# Reading a minibinder interface on an ASCH domain

The target is an ASCH domain-containing protein from Sphingomonadales, and the sequence used here may cover just one domain of it.

Target sequence: MVALSFKGQFAAPILAGTKRQTVRVQRKRPPRAGEPIQLYVGMRTKHCRKIMPDPICTEVCLIMITVDADHPELIAGITFDNRTHLGNVAIERFAVADGFAASEGTSARRAMGNFWMRHHGAGQFIGHVIRWEPN

The binder is a helical miniprotein of 83 residues.

Starting sequence: MEEEEEFKEDIRKAVKKLKEGKISDFKAFFELARIASKFGLNLGKLYANSDEFVEKLEEGKFVEAIKILIKFLIKLMREKRKK

Predicted structure:
Amino acid sequence: MVALSFKGQFAAPILAGTKRQTVRVQRKRPPRAGEPIQLYVGMRTKHCRKIMPDPICTEVCLIMITVDADHPELIAGITFDNRTHLGNVAIERFAVADGFAASEGTSARRAMGNFWMRHHGAGQFIGHVIRWEPN
Amino acid sequence: MEEEEEFKEDIRKAVKKLKEGKISDFKAFFELARIASKFGLNLGKLYANSDEFVEKLEEGKFVEAIKILIKFLIKLMREKRKK
């Protein structure tokens, strides 16, 4: 059973059901659709806690997210291994499902792009999107 | 120079796998993106400035997108070398 750790900011949207996916580095043993996954805040710390009862993974696919510091929305493109390339409206919806919210002066896409810049840097990130049944 | 030669060899290997049918076109596209990352090359400007590239991706024409991508990466590698 795969366990995933999240920053504290994602606990509330996971519990609310608005965050129903995460993007992770490609791993040797990714979760599979149909199996339960464990969602924690602060895994490997004294403050580790489970966010919700273990949801069922519904989808795992390869994803490429390209982030460019000079792009006005930061996220320049999102492509999946099922040949799908997301248009602008779909990228915004993707960012919301990933636990980001639009606010005054900033789209969810740009909020996700800022997060990506801080934690992964610019360039193309290739990994897995892992989706689950929302709370 | 050694870096640029390694880059070109990595590209050649990925293209060879595609031509031999050992990997699909979209897997080759992702492998080329990994090569770009290995050499510190960012694809962002291609998405921003090439309507043709985006169009090929939207149409699912990954072989055609790969041709555009490779030309762009060679250009970026040359620009990196000049710095």
């Amino acid at each position: 059973m795969v366990a995933l750790s999240f920053k504290g900011q994602f606990a509330a949207p996971i519990l609310a059901g608005t965050k129903r996916q995460t993007v992770r580095v490609q791993r040797k043993r990714p979760p599979r659709a149909g199996e339960p996954i464990q969602l924690y805040v602060g895994m490997r710390t004294k403050h580790c806690r489970k966010i919700m009862p273990d949801p069922i993974c519904t989808e795992v696919c390869l994803i490429m997210i390209t982030v460019d510091a000079d792009h006005p929305e930061l996220i320049a493109g999102i492509t999946f291994d099922n040949r799908t390339h997301l248009g602008n409206v779909a990228i915004e919806r993707f960012a919301v499902a990933d636990g980001f919210a639009a606010s005054e002066g900033t789209s969810a896409r740009r909020a996700m792009g800022n997060f990506w810049m801080r934690h992964h840097g610019a360039g193309q990130f290739i990994g897995h999107v892992i989706r689950w049944e929302p709370n | 120079m050694e870096e640029e030669e390694e880059f070109k060899e990595d590209i050649r290997k990925a293209v060879k796998k595609l031509k031999e049918g050992k990997i699909s076109d979209f897997k080759a596209f992702f492998e080329l993106a990994r090569i770009a990352s290995k050499f510190g090359l960012n694809l962002g400007k291609l998405y921003a400035n090439s309507d043709e590239f985006v169009e090929k991706l939207e149409e699912g024409k990954f072989v055609e997108a790969i041709k555009i991508l490779i030309k762009f990466l060679i250009k970026l590698m040359r620009e990196k070398r000049k710095k």

The site spans target strands carrying Leu62, Ile63, Met64, Thr66, Thr79, Gln124 and Ile126. The target's loops add Asp68, Asp70, Asp81, Arg83 and His85.

All structures and binding effects here come from computer modelling, with nothing measured at the bench. Each mutant is compared with its parent, the best design so far.

## Helices 2 and 3 against the strands

What does G44Y do in the binder's helix 3? Predicted affinity decreases sharply. Gly44 only grazes the target's Thr66, Asp68 and Ala76, and with tyrosine there the complex cannot be modelled reliably. A large ring probably has no room in this spot.

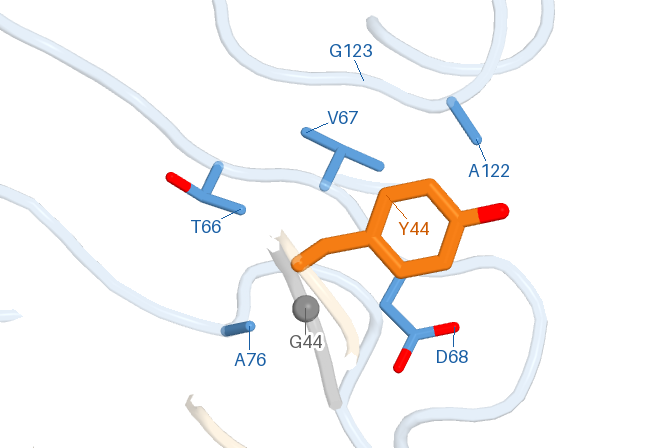
G44Y near target Thr66, Asp68 and Ala76, with the old residue gray, the new one orange and target residues blue. These views use one predicted model apiece and draw its polar contacts as dashes; some don't hold up in repeat predictions, and the text doesn't count them.

How does Y47F, on the same helix, fare? It is predicted to bind more tightly and becomes the parent. Phe47 keeps the tyrosine's contacts with target Thr66, Ala76, Gly77 and His85, and adds Met64. Losing the hydroxyl may let the ring settle in without burying a polar group.

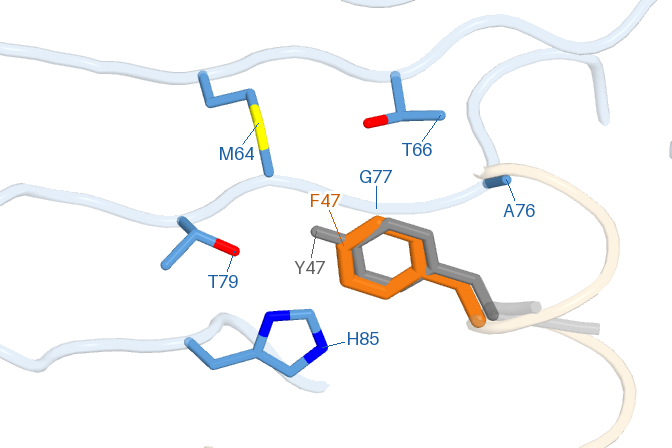
Y47F among target Met64, Thr66, Ala76, Gly77 and His85.

What about A33G in helix 2? Predicted affinity increases, and the edit is carried forward. Alanine and glycine both make only glancing contact with target Met64, Gln124 and Ile126, but the binder's Phe29 now reaches target Thr79. Glycine usually destabilizes a helix, yet here removing a methyl group may allow a closer fit.

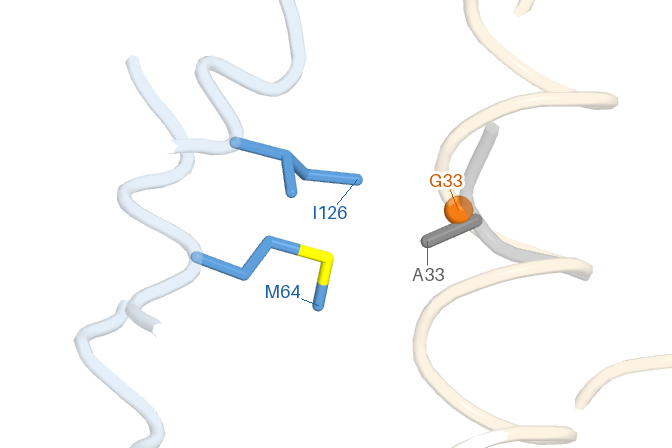
A33G beside target Met64 and Ile126.

What happens when helix 2 takes D25E and F30H together? The mutant is predicted to bind more weakly. Glu25 loses the salt bridge that Asp25 makes to target Arg83. His30 still lies against target Leu62, Ile63, Met64 and Phe80, but leaves Asp81 and trades packing on Thr79 for a hydrogen bond. Either the missing bridge or a polar ring on a largely hydrophobic patch could be responsible.

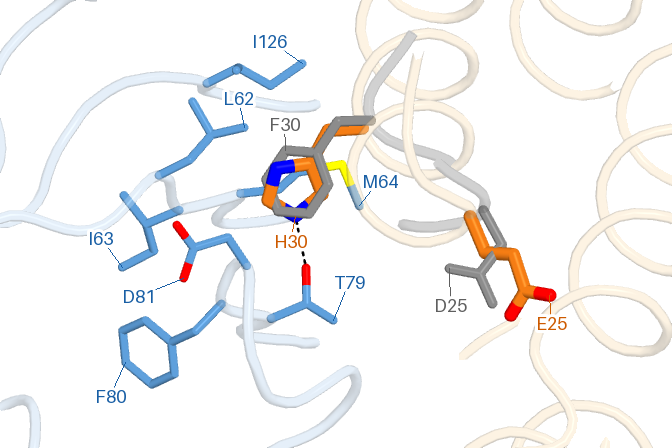
D25E and F30H with target Leu62, Ile63, Met64, Thr79 and Phe80.

Does S37Q, farther along helix 2, make a difference? Predicted affinity is about the same, so the parent stays. Ser37 hydrogen-bonds to both the backbone and side chain of target Gln124. Glutamine keeps the backbone bond and replaces the other with packing, apparently an even trade.

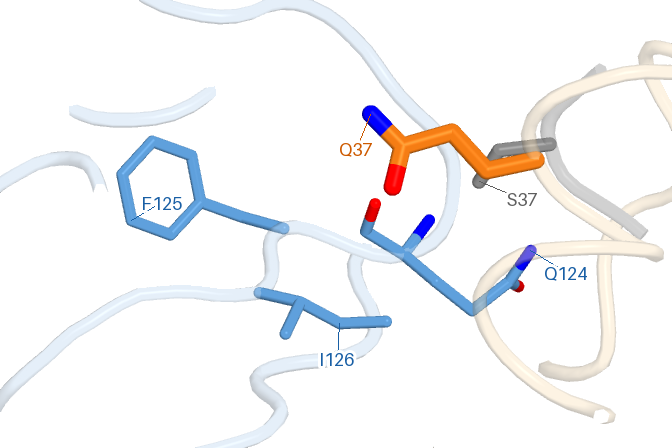
S37Q beside target Gln124, Phe125 and Ile126.

## Around the target's Arg83

What comes of pairing F26R in helix 2 with F62E in helix 5? Predicted binding is essentially unchanged, and neither edit is kept. Arg26 preserves the packing against target Asp81 and Arg83 and adds a hydrogen bond to the Asn82 backbone, while Glu62 gives up the ring's contacts with target Thr79 and Arg83. Binder Lys27 gains a salt bridge to target Asp81 as binder Asp25 loses its own, so gains and losses may cancel.

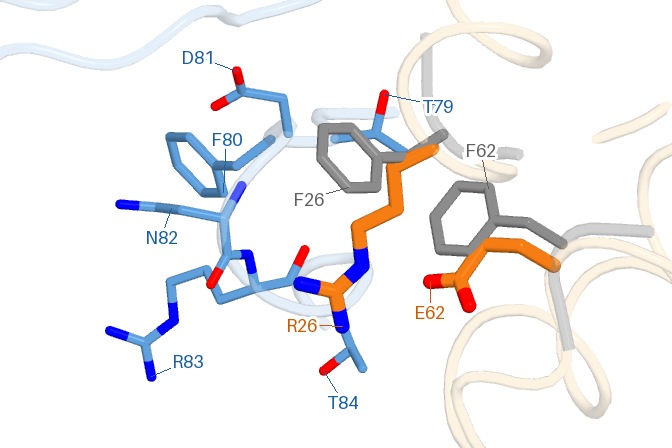
F26R and F62E around target Thr79, Asp81, Asn82 and Arg83.

And G60D, in a binder loop, combined with F62D? This mutant is predicted to bind far more weakly. Gly60 brushes target Arg83, whereas Asp60 finds no lasting partner. Asp62 swaps aromatic packing for a salt bridge to that arginine, but binder Asp25 loses its bridge. Crowding acids around one positive charge may be costly, as may replacing a flexible loop glycine.

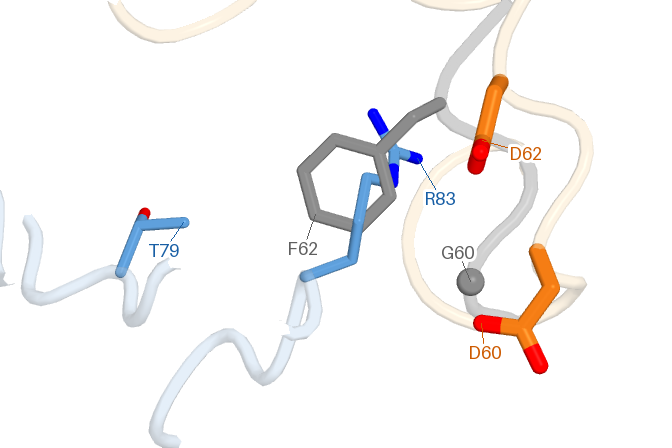
G60D and F62D near target Thr79 and Arg83.

What is the effect of F26E together with the loop edit L43F? Predicted affinity increases, and both edits enter the parent. Glu26 still rests against target Asp81 and Arg83, and adds a salt bridge to the latter. Phe43 retains leucine's backbone hydrogen bond and packing with target Gln124, while binder Asn42 gains contact with target Gly123. The new charge pair is a plausible contributor, though this mutant cannot separate the edits.

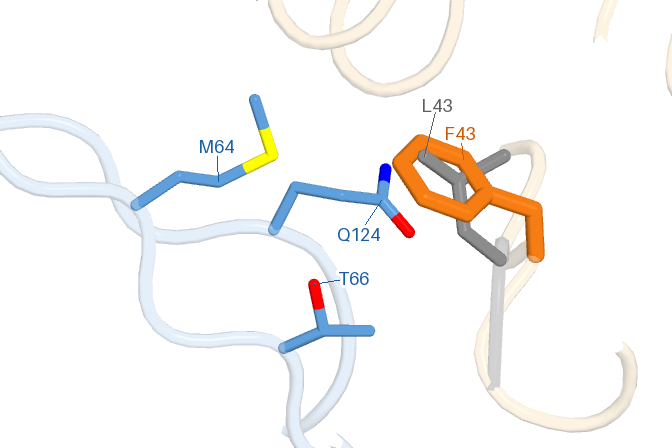
L43F beside target Met64, Thr66 and Gln124.

## From the target's Met64 to its acidic loop

How does helix 2 respond to F29S? Predicted affinity falls steeply. Phe29 covers target Met64 and Thr79, while the small, polar serine holds no stable contact. The binder shifts, and although its Phe43 reaches target Met64, its Asp25 loses the bridge to target Arg83 and its Glu26 loses packing. The ring appears to anchor the whole arrangement.

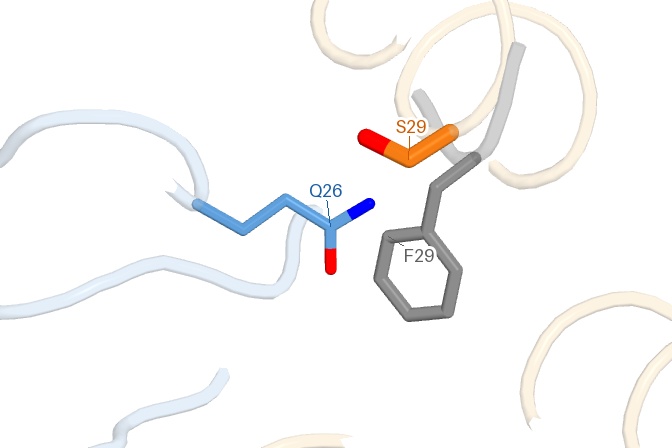
F29S near target Gln26, with the old binder overlaid on the new pose.

What if R34K in helix 2 accompanies G44L? The mutant is predicted to bind more weakly, and it docks differently. Arg34 lies against target Ile126, whereas Lys34 meets target Phe125 and hydrogen-bonds to the His120 backbone. Leu44 lands on target Met64, Thr79 and His85. Together with G44Y, this suggests that bulk at binder position 44 disrupts the fit, though R34K may share the blame.

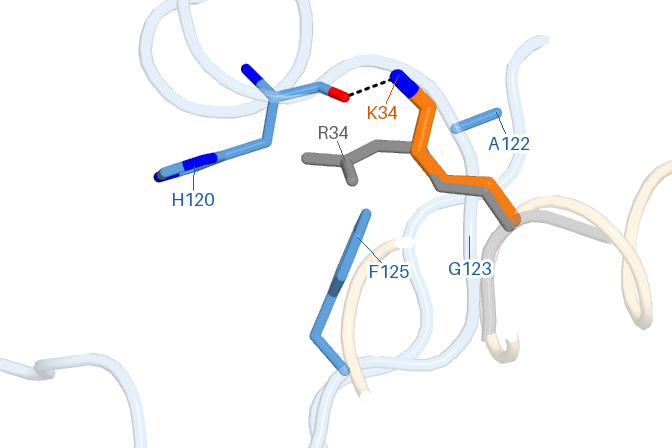
R34K near target His120 and Phe125, with the old binder overlaid on the new pose.

Where do F43L and the helix 3 edit K45Q lead? Predicted affinity decreases, again with a different binding geometry. Leu43 keeps the contacts with target Gln124, but neutral Gln45 loses lysine's salt bridges to target Asp68 and Asp70. The cost could come from either edit or both.

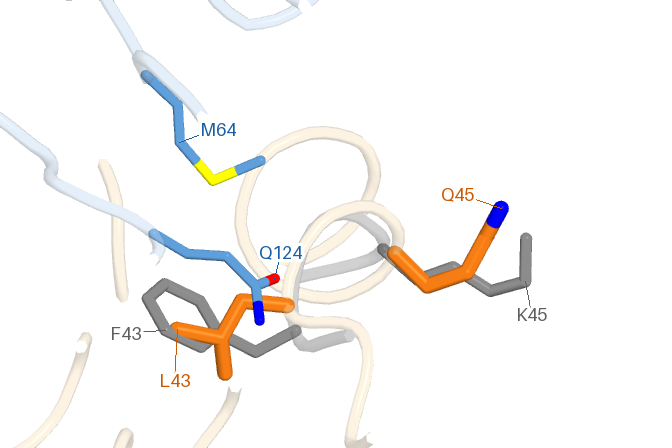
F43L and K45Q with target Met64 and Gln124, the old binder overlaid on the new pose.

What does K45I do alone? Predicted affinity holds roughly steady, and the parent keeps lysine. Ile45 replaces the salt bridges with a backbone hydrogen bond to target Asp68 and packing against Asp70. Binder Asn42 and Phe43 also gain contacts, with target Asp68 and Met64 respectively. The positive charge thus seems dispensable when other contacts compensate.

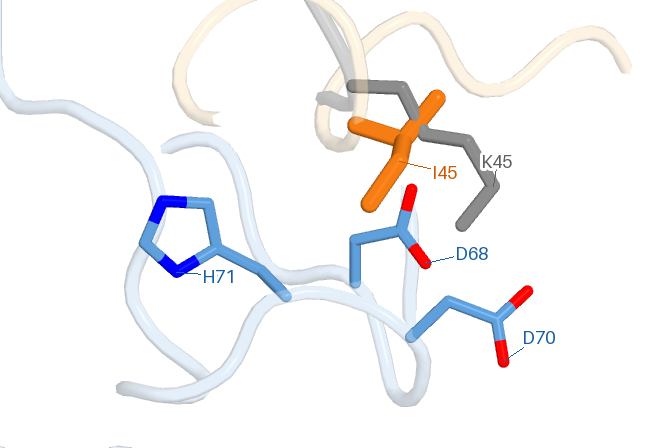
K45I beside target Asp68, Asp70 and His71.

## Beside the target's His85 and Gln124

How does L57Y in helix 4 turn out? It is predicted to bind much more weakly. Tyr57 keeps leucine's packing on target His85 and adds hydrogen bonds to target Thr79 and His85, while binder Phe43 reaches target Met64. However, the target's Arg83 loses its bridge to binder Asp25, its Thr79 loses binder Phe30, and its Gln124 loses a bond to binder Ser37. The larger side chain may lever helix 2 out of place.

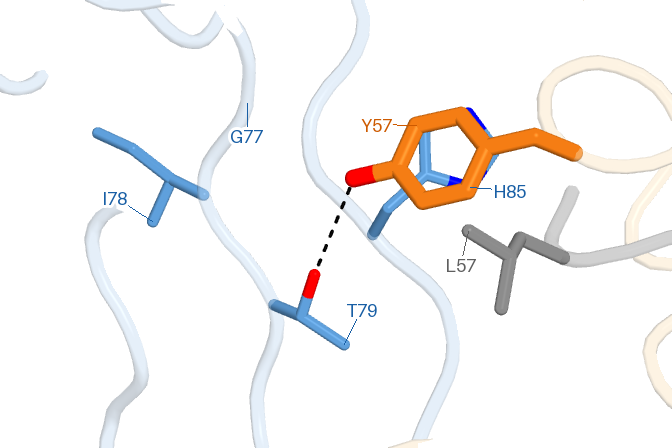
L57Y near target Gly77, Thr79 and His85.

What follows from N42D, in the loop before helix 3? Predicted affinity decreases greatly. Asn42 hydrogen-bonds to the backbone of target Val67 and touches Gly123. Aspartate has a similar shape but lacks the amide donor, and it puts a negative charge near target Asp68. Lost contacts and repulsion probably both contribute.

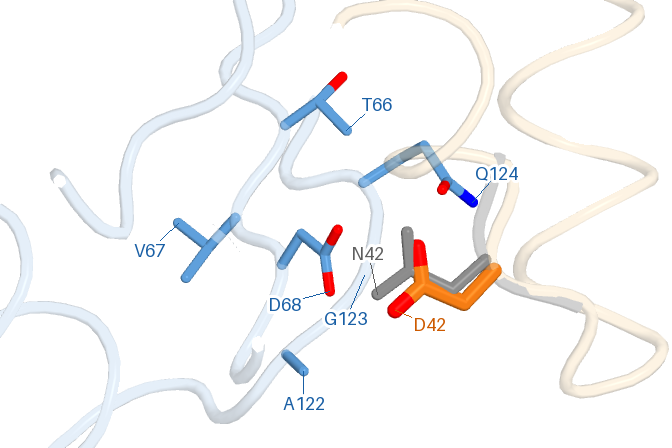
N42D among target Val67, Asp68 and Gly123.

Does S37T change anything? Predicted binding is much the same, and serine stays. Threonine's hydroxyl preserves the hydrogen bonds to the backbone and side chain of target Gln124, and its extra methyl group seems to matter little.

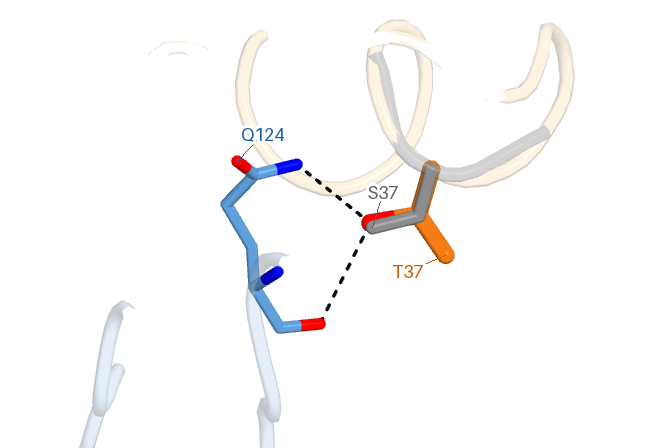
S37T beside target Gln124.

What about the neighbouring edit A36K? The mutant is predicted to bind far more weakly. Ala36 makes only slight contact with target Gln124, and with lysine no dependable model of the complex emerges. There are no new contacts to interpret, but a long, charged side chain may simply not fit.

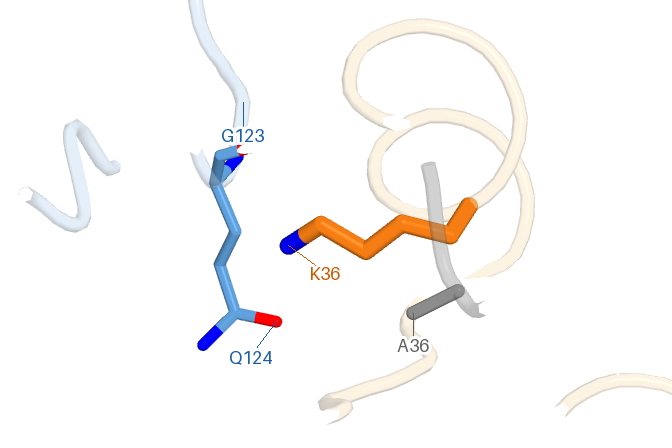
A36K near target Gly123 and Gln124.

## The whole interface

The best design carries Y47F, A33G, F26E and L43F. It is predicted to bind far more tightly than the starting design, and its interface is modelled with confidence.

Final sequence: MEEEEEFKEDIRKAVKKLKEGKISDEKAFFELGRIASKFGLNFGKLFANSDEFVEKLEEGKFVEAIKILIKFLIKLMREKRKK

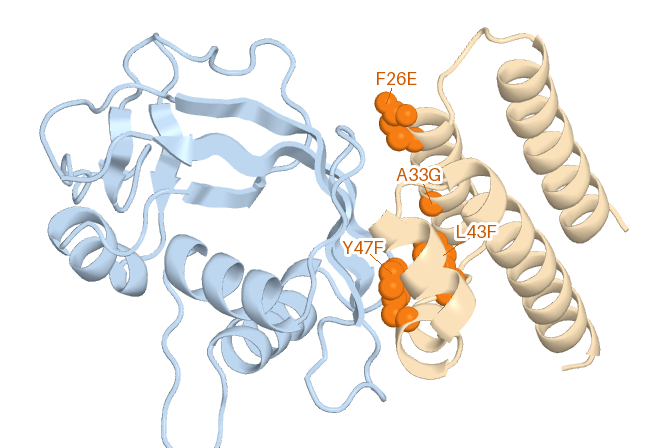
The final complex, with the target pale blue, the binder pale orange and the side chains that differ from the start as orange spheres.

The predictions favor a binder that lays nonpolar rings across the target's strands, with Phe29, Phe30 and Phe47 covering the surface around target Met64, Thr66 and Thr79. Polar contacts surround them. Binder Asp25 and Glu26 pair with target Arg83, and the neutral amide of binder Asn42 meets the backbone of target Val67. Target Gln124 takes hydrogen bonds from the backbone of binder Leu41 and Phe43, and from binder position 37, where serine, threonine and glutamine serve about equally.

The models also favor small residues at certain binder positions: glycine at 33 and 44, and alanine at 36. Position 45 accepts lysine or isoleucine, and Phe62 is replaceable in at least one combination. The changes to avoid are bulk at 36 or 44, tyrosine in place of Leu57, a small polar residue at 29, an acid at 42, and paired aspartates at 60 and 62.